Student: A phenylalanine in a loop stands out at this site on chorismate mutase from Maritalea. What surrounds it, and what binder do we start with?

Target: MKTPKDCHTKDDVRAEIDRLDQQLISLFAERHAYVTRMAAIKTDPHEAFDPARIETVIEKVRKRALEKNLDEDQAELIWRTLIDWNVNFEKGVIAARRSQE

Starting minibinder: MSEFERQKAEIERKLRLAKELVENVNPRSKFFIKMMIVLLENYFNNFLEAVRDGRKDDARETYAFILKIMKGVFAKIESSQ

This is the structural model for those sequences.
């Protein structure tokens, strides 16, 4: 594993980014398991879209990004997109379950 | 015109304006603002759904949420000329 300073070629950098992307995918998969559990707990598809919760998450993510010297706008865009995916996923799962009652 | 008809028209107008103005924004900020506009359209669909379903408190909450984000988007446009 090379630090950014020890990367001397494009291939060195790409190898480290590829390693990190594998770790990120594992974390996103774990996160999605909790989203799936939340969909099982919710009873009404409209519960999936929670503006107050979205803003709370975005505030936390922006603050953490700033602390880590990561662009806050980048972090906000990523998490809003991820949450929007989650909202549509939950709506679909909850709606399908209610139609089988 | 009802409360929700005015709110719908206001959001539509502001989205059109943001889409027009973003083309003059510097490249670094333009990508972020364009993606925020796409997200705002998805939030607007949630507002419209709440109105259609008669969920008035949800519609009002979603409208306030959209306006707060929209205010931030226009501030970013203004500062990024």
């Amino acid at each position: 594993m090379k630090t950014p300073k020890d990367c001397h070629t494009k291939d060195d950098v790409r190898a480290e980014i590829d390693r990190l992307d594998q770790q990120l995918i594992s974390l996103f998969a774990e996160r999605h398991a909790y989203v799936t559990r939340m969909a099982a707990i919710k009873t009404d598809p409209h519960e999936a879209f929670d503006p107050a919760r979205i803003e709370t998450v975005i505030e936390k993510v922006r603050k953490r990004a700033l602390e880590k010297n990561l662009d806050e706008d980048q972090a906000e865009l990523i998490w809003r997109t991820l949450i929007d995916w989650n909202v549509n996923f939950e709506k679909g799962v909850i709606a399908a379950r209610r139609s089988q009652e | 015109m009802s409360e929700f008809e005015r709110q719908k028209a206001e959001i539509e107008r502001k989205l059109r304006l943001a889409k027009e103005l973003v083309e003059n924004v510097n490249p670094r900020s333009k990508f972020f603002i364009k993606m925020m506009i796409v997200l705002l359209e998805n939030y607007f669909n949630n507002f419209l759904e709440a109105v259609r379903d008669g969920r008035k408190d949800d519609a009002r909450e979603t409208y306030a949420f959209i306006l707060k984000i929209m205010k931030g988007v226009f501030a970013k446009i203004e500062s990024s000329q």

Tutor: That is the target's Phe49, amid largely charged helices. The binder's Tyr43, Asn46, Thr62 and Phe65 gather around it. All structures and binding effects here are computed and would need confirming by experiment. Each variant is compared with the template, the best design so far.

Student: What do M36R, Y43H and E49Q do together?

Tutor: Predicted binding is far weaker. In the template's second helix, Met36 rests against target Arg80, Tyr43 touches Phe49 and hydrogen-bonds to Arg80, and Glu49 pairs with target Lys91. The variant has no reliable pose, so individual effects are unclear.

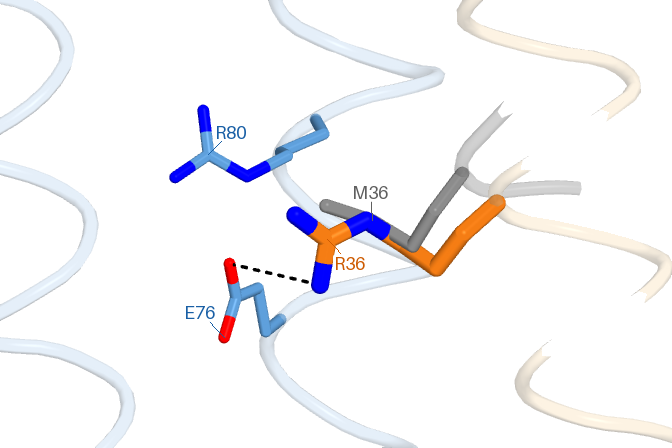
M36R near target Glu76 and Arg80, with the old side chain gray, the new orange and target residues blue. Throughout, dashed lines are the polar contacts of just the one model drawn; the description keeps to bonds found in a majority of the models.

Student: And E49Q alone?

Tutor: A large predicted loss. Glutamine keeps neither the salt bridge to target Lys91 nor the packing on His46. Binder Tyr43 also loses both its partners, suggesting that removing the charge shifts the wider interface.

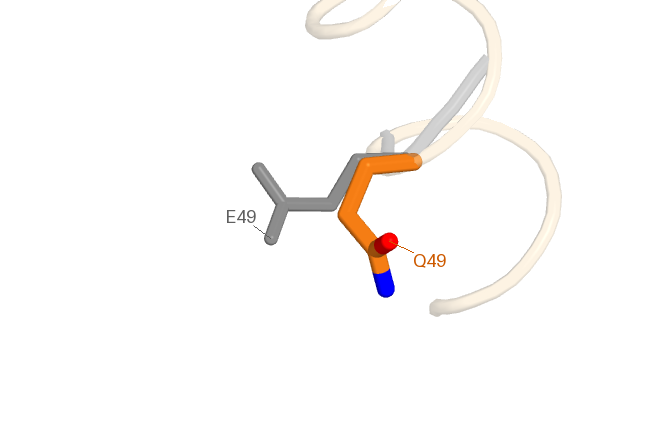
E49Q, with the old binder overlaid on the new pose and no target residue close enough to draw.

Student: What about E49D?

Tutor: Predicted affinity is about unchanged, so the template stays. The shorter aspartate makes no lasting target contact either. Negative charge here may therefore matter more than the particular salt bridge.

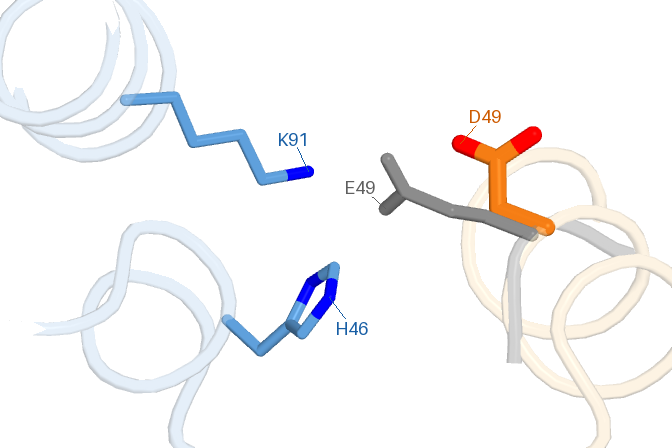
E49D with target His46 and Lys91.

Student: How does R55Y fare?

Tutor: It is expected to enhance affinity and becomes the template. In the binder's loop, arginine hydrogen-bonds to and lies against target His46. Tyrosine keeps that packing and also rests on target Asp44, hydrogen-bonding to it. A ring with a polar tip seems to suit both neighbors.

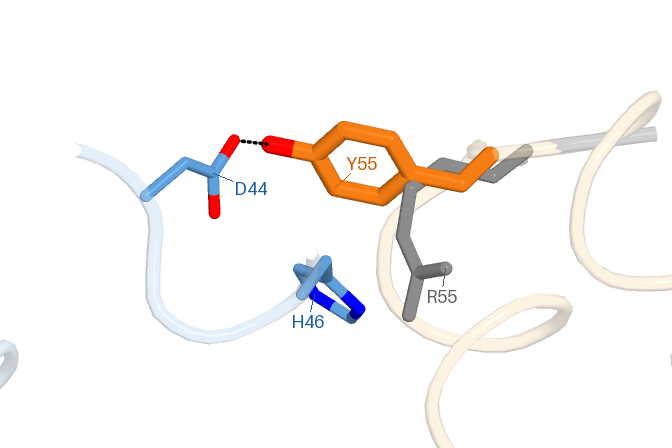
R55Y with target Asp44 and His46.

Student: And F32Y?

Tutor: A predicted gain, also carried forward. This second-helix ring still lies on target Asp73 and Leu77, while the added hydroxyl hydrogen-bonds to Glu76. The benefit plausibly comes from adding a polar contact without sacrificing packing.

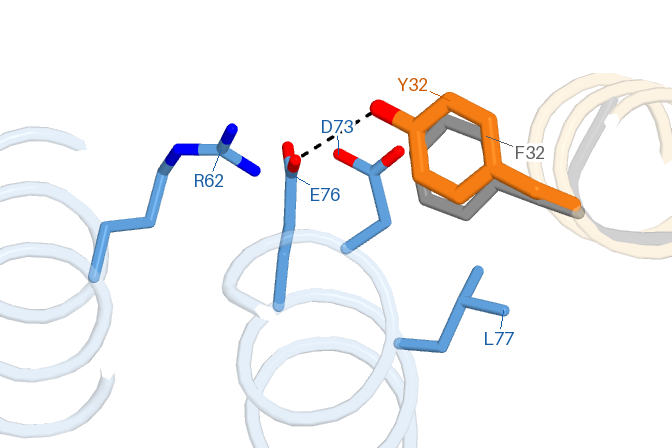
F32Y with target Arg62, Asp73, Glu76 and Leu77.

Student: What happens with M35K, L39E and N46Q?

Tutor: Predicted binding is stronger, and all three enter the template. Along the second helix, each keeps its predecessor's partners: Lys35 touches target Leu77, Glu39 touches Arg80, and Gln46 touches Phe49 and hydrogen-bonds to Lys91. Glu39 sits near the like-charged target Asp84, while binder Arg28 gains a salt bridge to Asp71. No single substitution can take the credit.

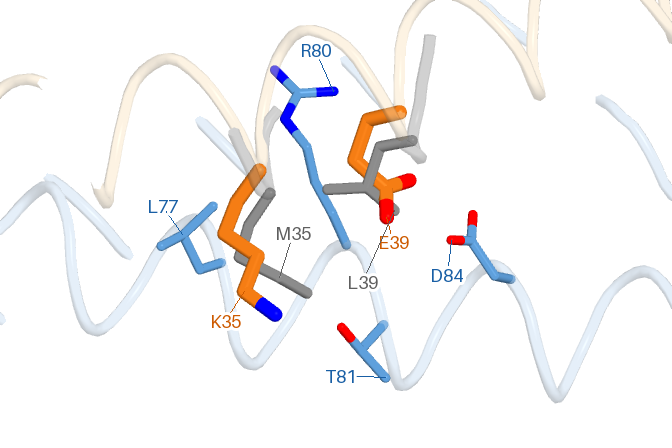
L39E and M35K with target Leu77, Arg80, Thr81 and Asp84.

Student: What does R28H do?

Tutor: Little changes in predicted affinity, and Arg28 stays. Histidine at this end of the second helix only grazes target Asp71, so arginine's salt bridge appears dispensable.

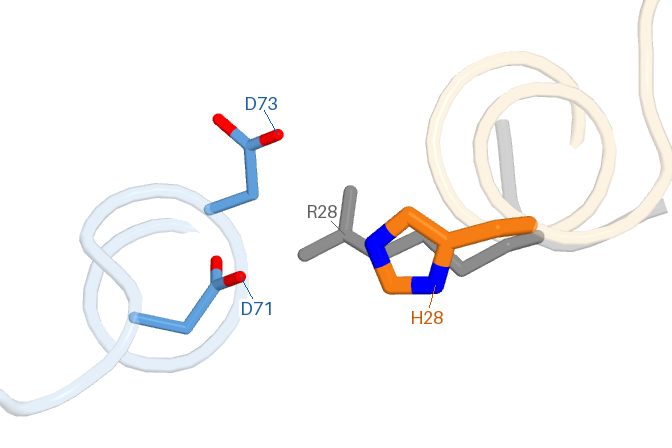
R28H with target Asp71 and Asp73.

Student: And E61S?

Tutor: By the model, it is about as likely to bind. In the third helix, Glu61 lies against target Pro51, close to the negative Asp50. Serine removes that charge pairing but most of the packing too, and the effects may cancel. Glu61 remains.

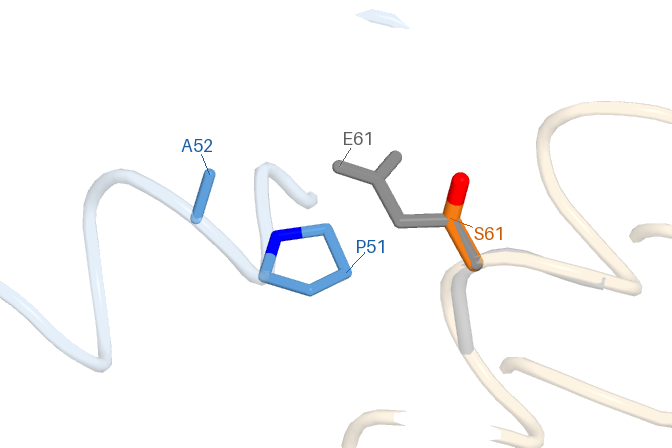
E61S with target Pro51 and Ala52.

Student: How about K68R?

Tutor: Predicted binding holds steady, so Lys68 is kept. Arginine preserves this third-helix position's salt bridge to target Glu55, though not lysine's packing against it. Either positive side chain seems to serve.

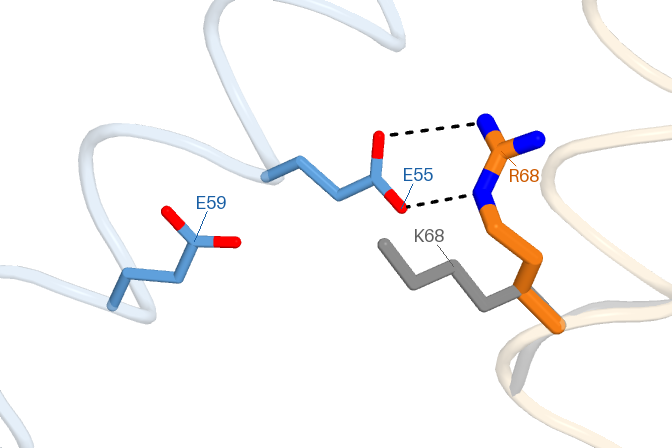
K68R with target Glu55 and Glu59.

Student: What is the effect of Q46K?

Tutor: It is expected to reduce affinity. Lysine still touches target Phe49, but replaces glutamine's hydrogen bond to Lys91 with a nearby positive charge, which probably repels.

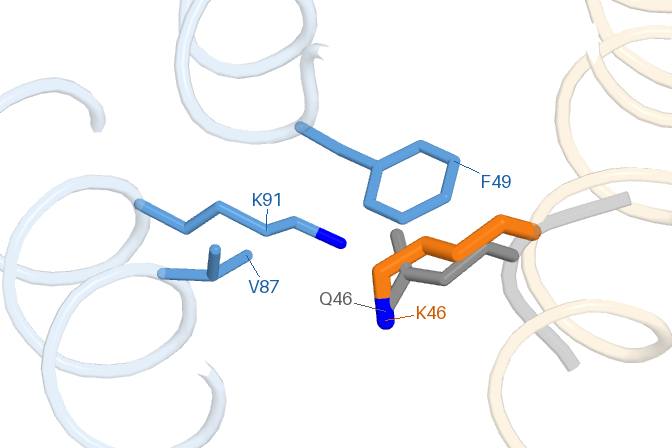
Q46K with target Phe49, Val87 and Lys91.

Student: And Q46D?

Tutor: Predicted binding is weaker here too. Aspartate keeps contact with target Phe49 and even forms a salt bridge to Lys91, so the local contacts do not explain the loss. Farther away, binder Arg28 leaves Asp71 and Tyr32 stops packing on Glu76. The neutral Gln46 stays.

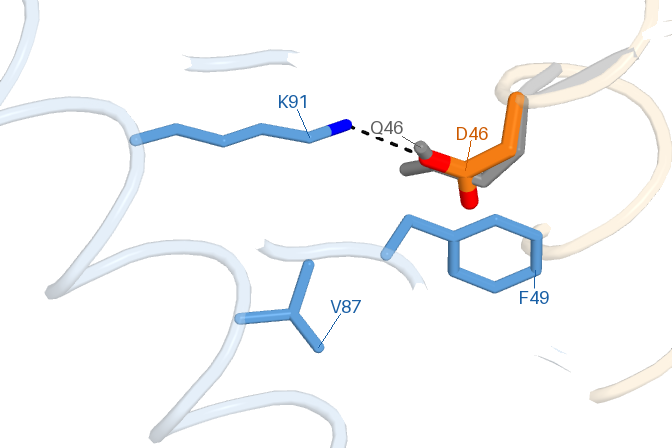
Q46D with target Phe49, Val87 and Lys91.

Student: What about E39H?

Tutor: The prediction is essentially level, and the template keeps Glu39. Histidine still rests on target Arg80, adds Thr81, and turns the like-charge approach to Asp84 into a hydrogen bond. Better-looking contacts need not improve predicted affinity.

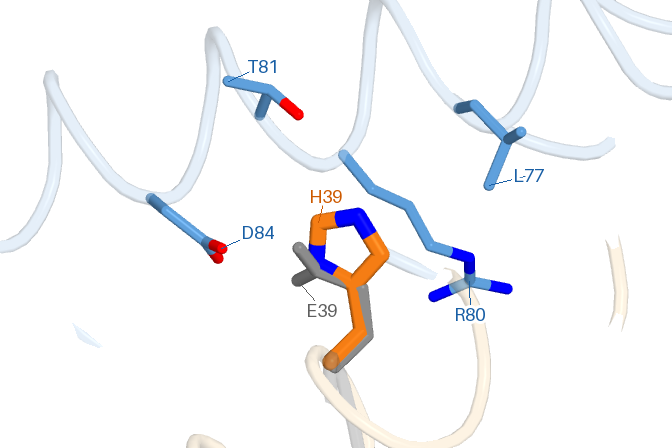
E39H with target Leu77, Arg80, Thr81 and Asp84.

Student: How do E39N, Y43G and F65M fare together?

Tutor: The model makes this variant far less likely to bind. Asn39 still touches target Arg80, but Gly43 loses tyrosine's contacts with Phe49 and Arg80. In the third helix, Met65 keeps target Phe49 and Pro51 while trading Ile54 for Glu55. Removing two rings around Phe49 is a plausible cause, though neither removal is tested alone.

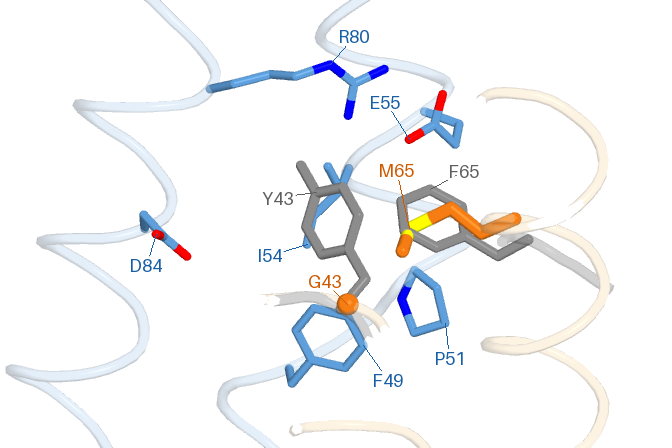
F65M and Y43G with target Phe49, Pro51, Ile54, Glu55, Arg80 and Asp84.

Student: And K35M, F65E and K68E?

Tutor: They are expected to reduce affinity greatly. Met35 touches target Leu77 as lysine does. Glu65 gives up Phe49 and Ile54, lying on Pro51, Ala52 and Glu55 instead, and Glu68 loses the salt bridge to target Glu55. Lost hydrophobic packing and added negative charge beside an acidic helix could both contribute.

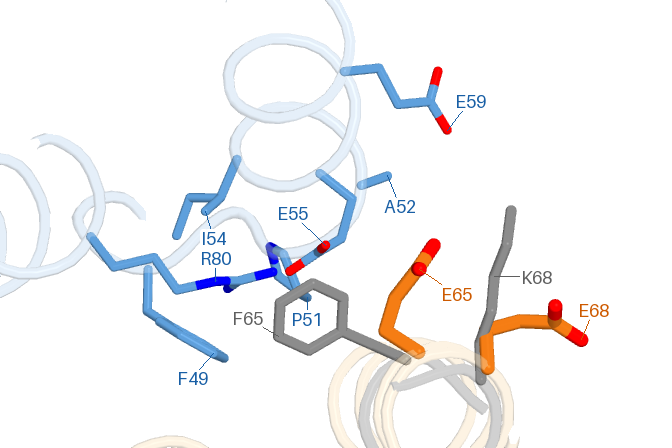
F65E and K68E with target Phe49, Pro51, Ala52, Ile54, Glu55, Glu59 and Arg80.

Student: What does F31E do?

Tutor: It gives a predicted loss. In the template's second helix, Phe31 only brushes target Leu77. Glutamate finds no stable partner, and binder Arg28 loses its bridge to Asp71. Such small contact changes do not readily explain the result.

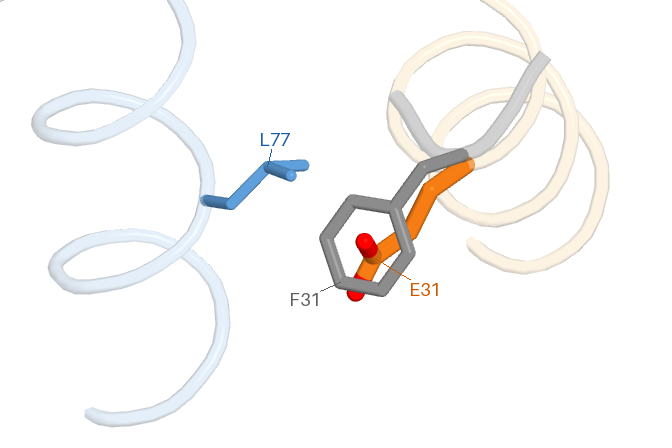
F31E with target Leu77.

Student: And Y32F, E39L and Y55R?

Tutor: Predicted binding is much weaker. All three restore starting residues. Phe32 loses the hydrogen bond to target Glu76, Leu39 still touches Arg80, and Arg55 holds His46 but not Asp44. This fits the earlier predicted gains from each tyrosine, without separating their shares.

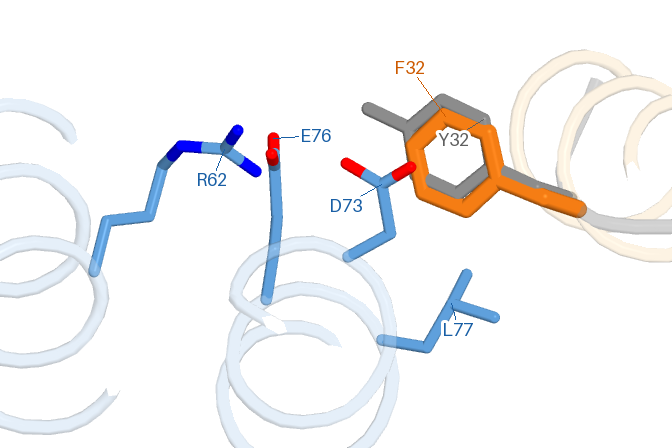
Y32F with target Arg62, Asp73, Glu76 and Leu77.

Student: Which design is best overall?

Tutor: The template carrying F32Y, M35K, L39E, N46Q and R55Y. Its predicted binding is far stronger than the starting design's, and its interface is modelled with confidence.

Final design: MSEFERQKAEIERKLRLAKELVENVNPRSKFYIKKMIVELENYFNQFLEAVRDGYKDDARETYAFILKIMKGVFAKIESSQ

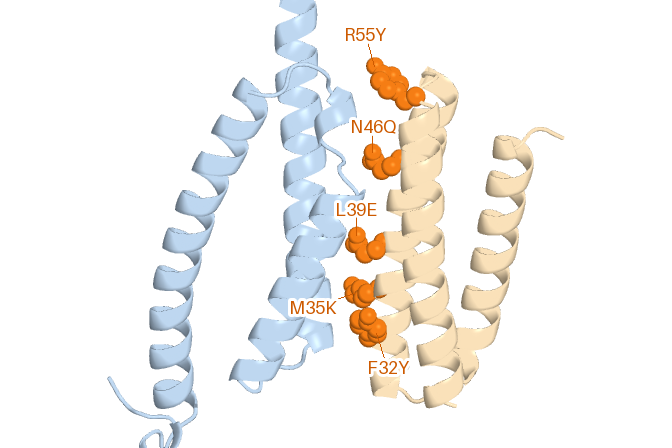
The final complex, with the target pale blue, the binder pale orange and side chains that differ from the start as orange spheres.

Student: So what does this target want from a binder?

Tutor: The predictions favor tyrosines at binder positions 32 and 55, packing against the target while hydrogen-bonding to its Glu76 and Asp44 respectively. They favor a neutral amide at binder position 46, between target Phe49 and Lys91, and an acidic side chain at 49. The binder's Tyr43 and Phe65 around target Phe49, and a positive residue at 68 facing Glu55, look worth keeping, although their losses appear only in combined variants. Binder positions 28, 39 and 61 tolerate the single substitutions tried. The predictions argue against either charge at binder position 46, glutamine at 49, glutamate at 31, and stripping away the rings that surround the target's Phe49.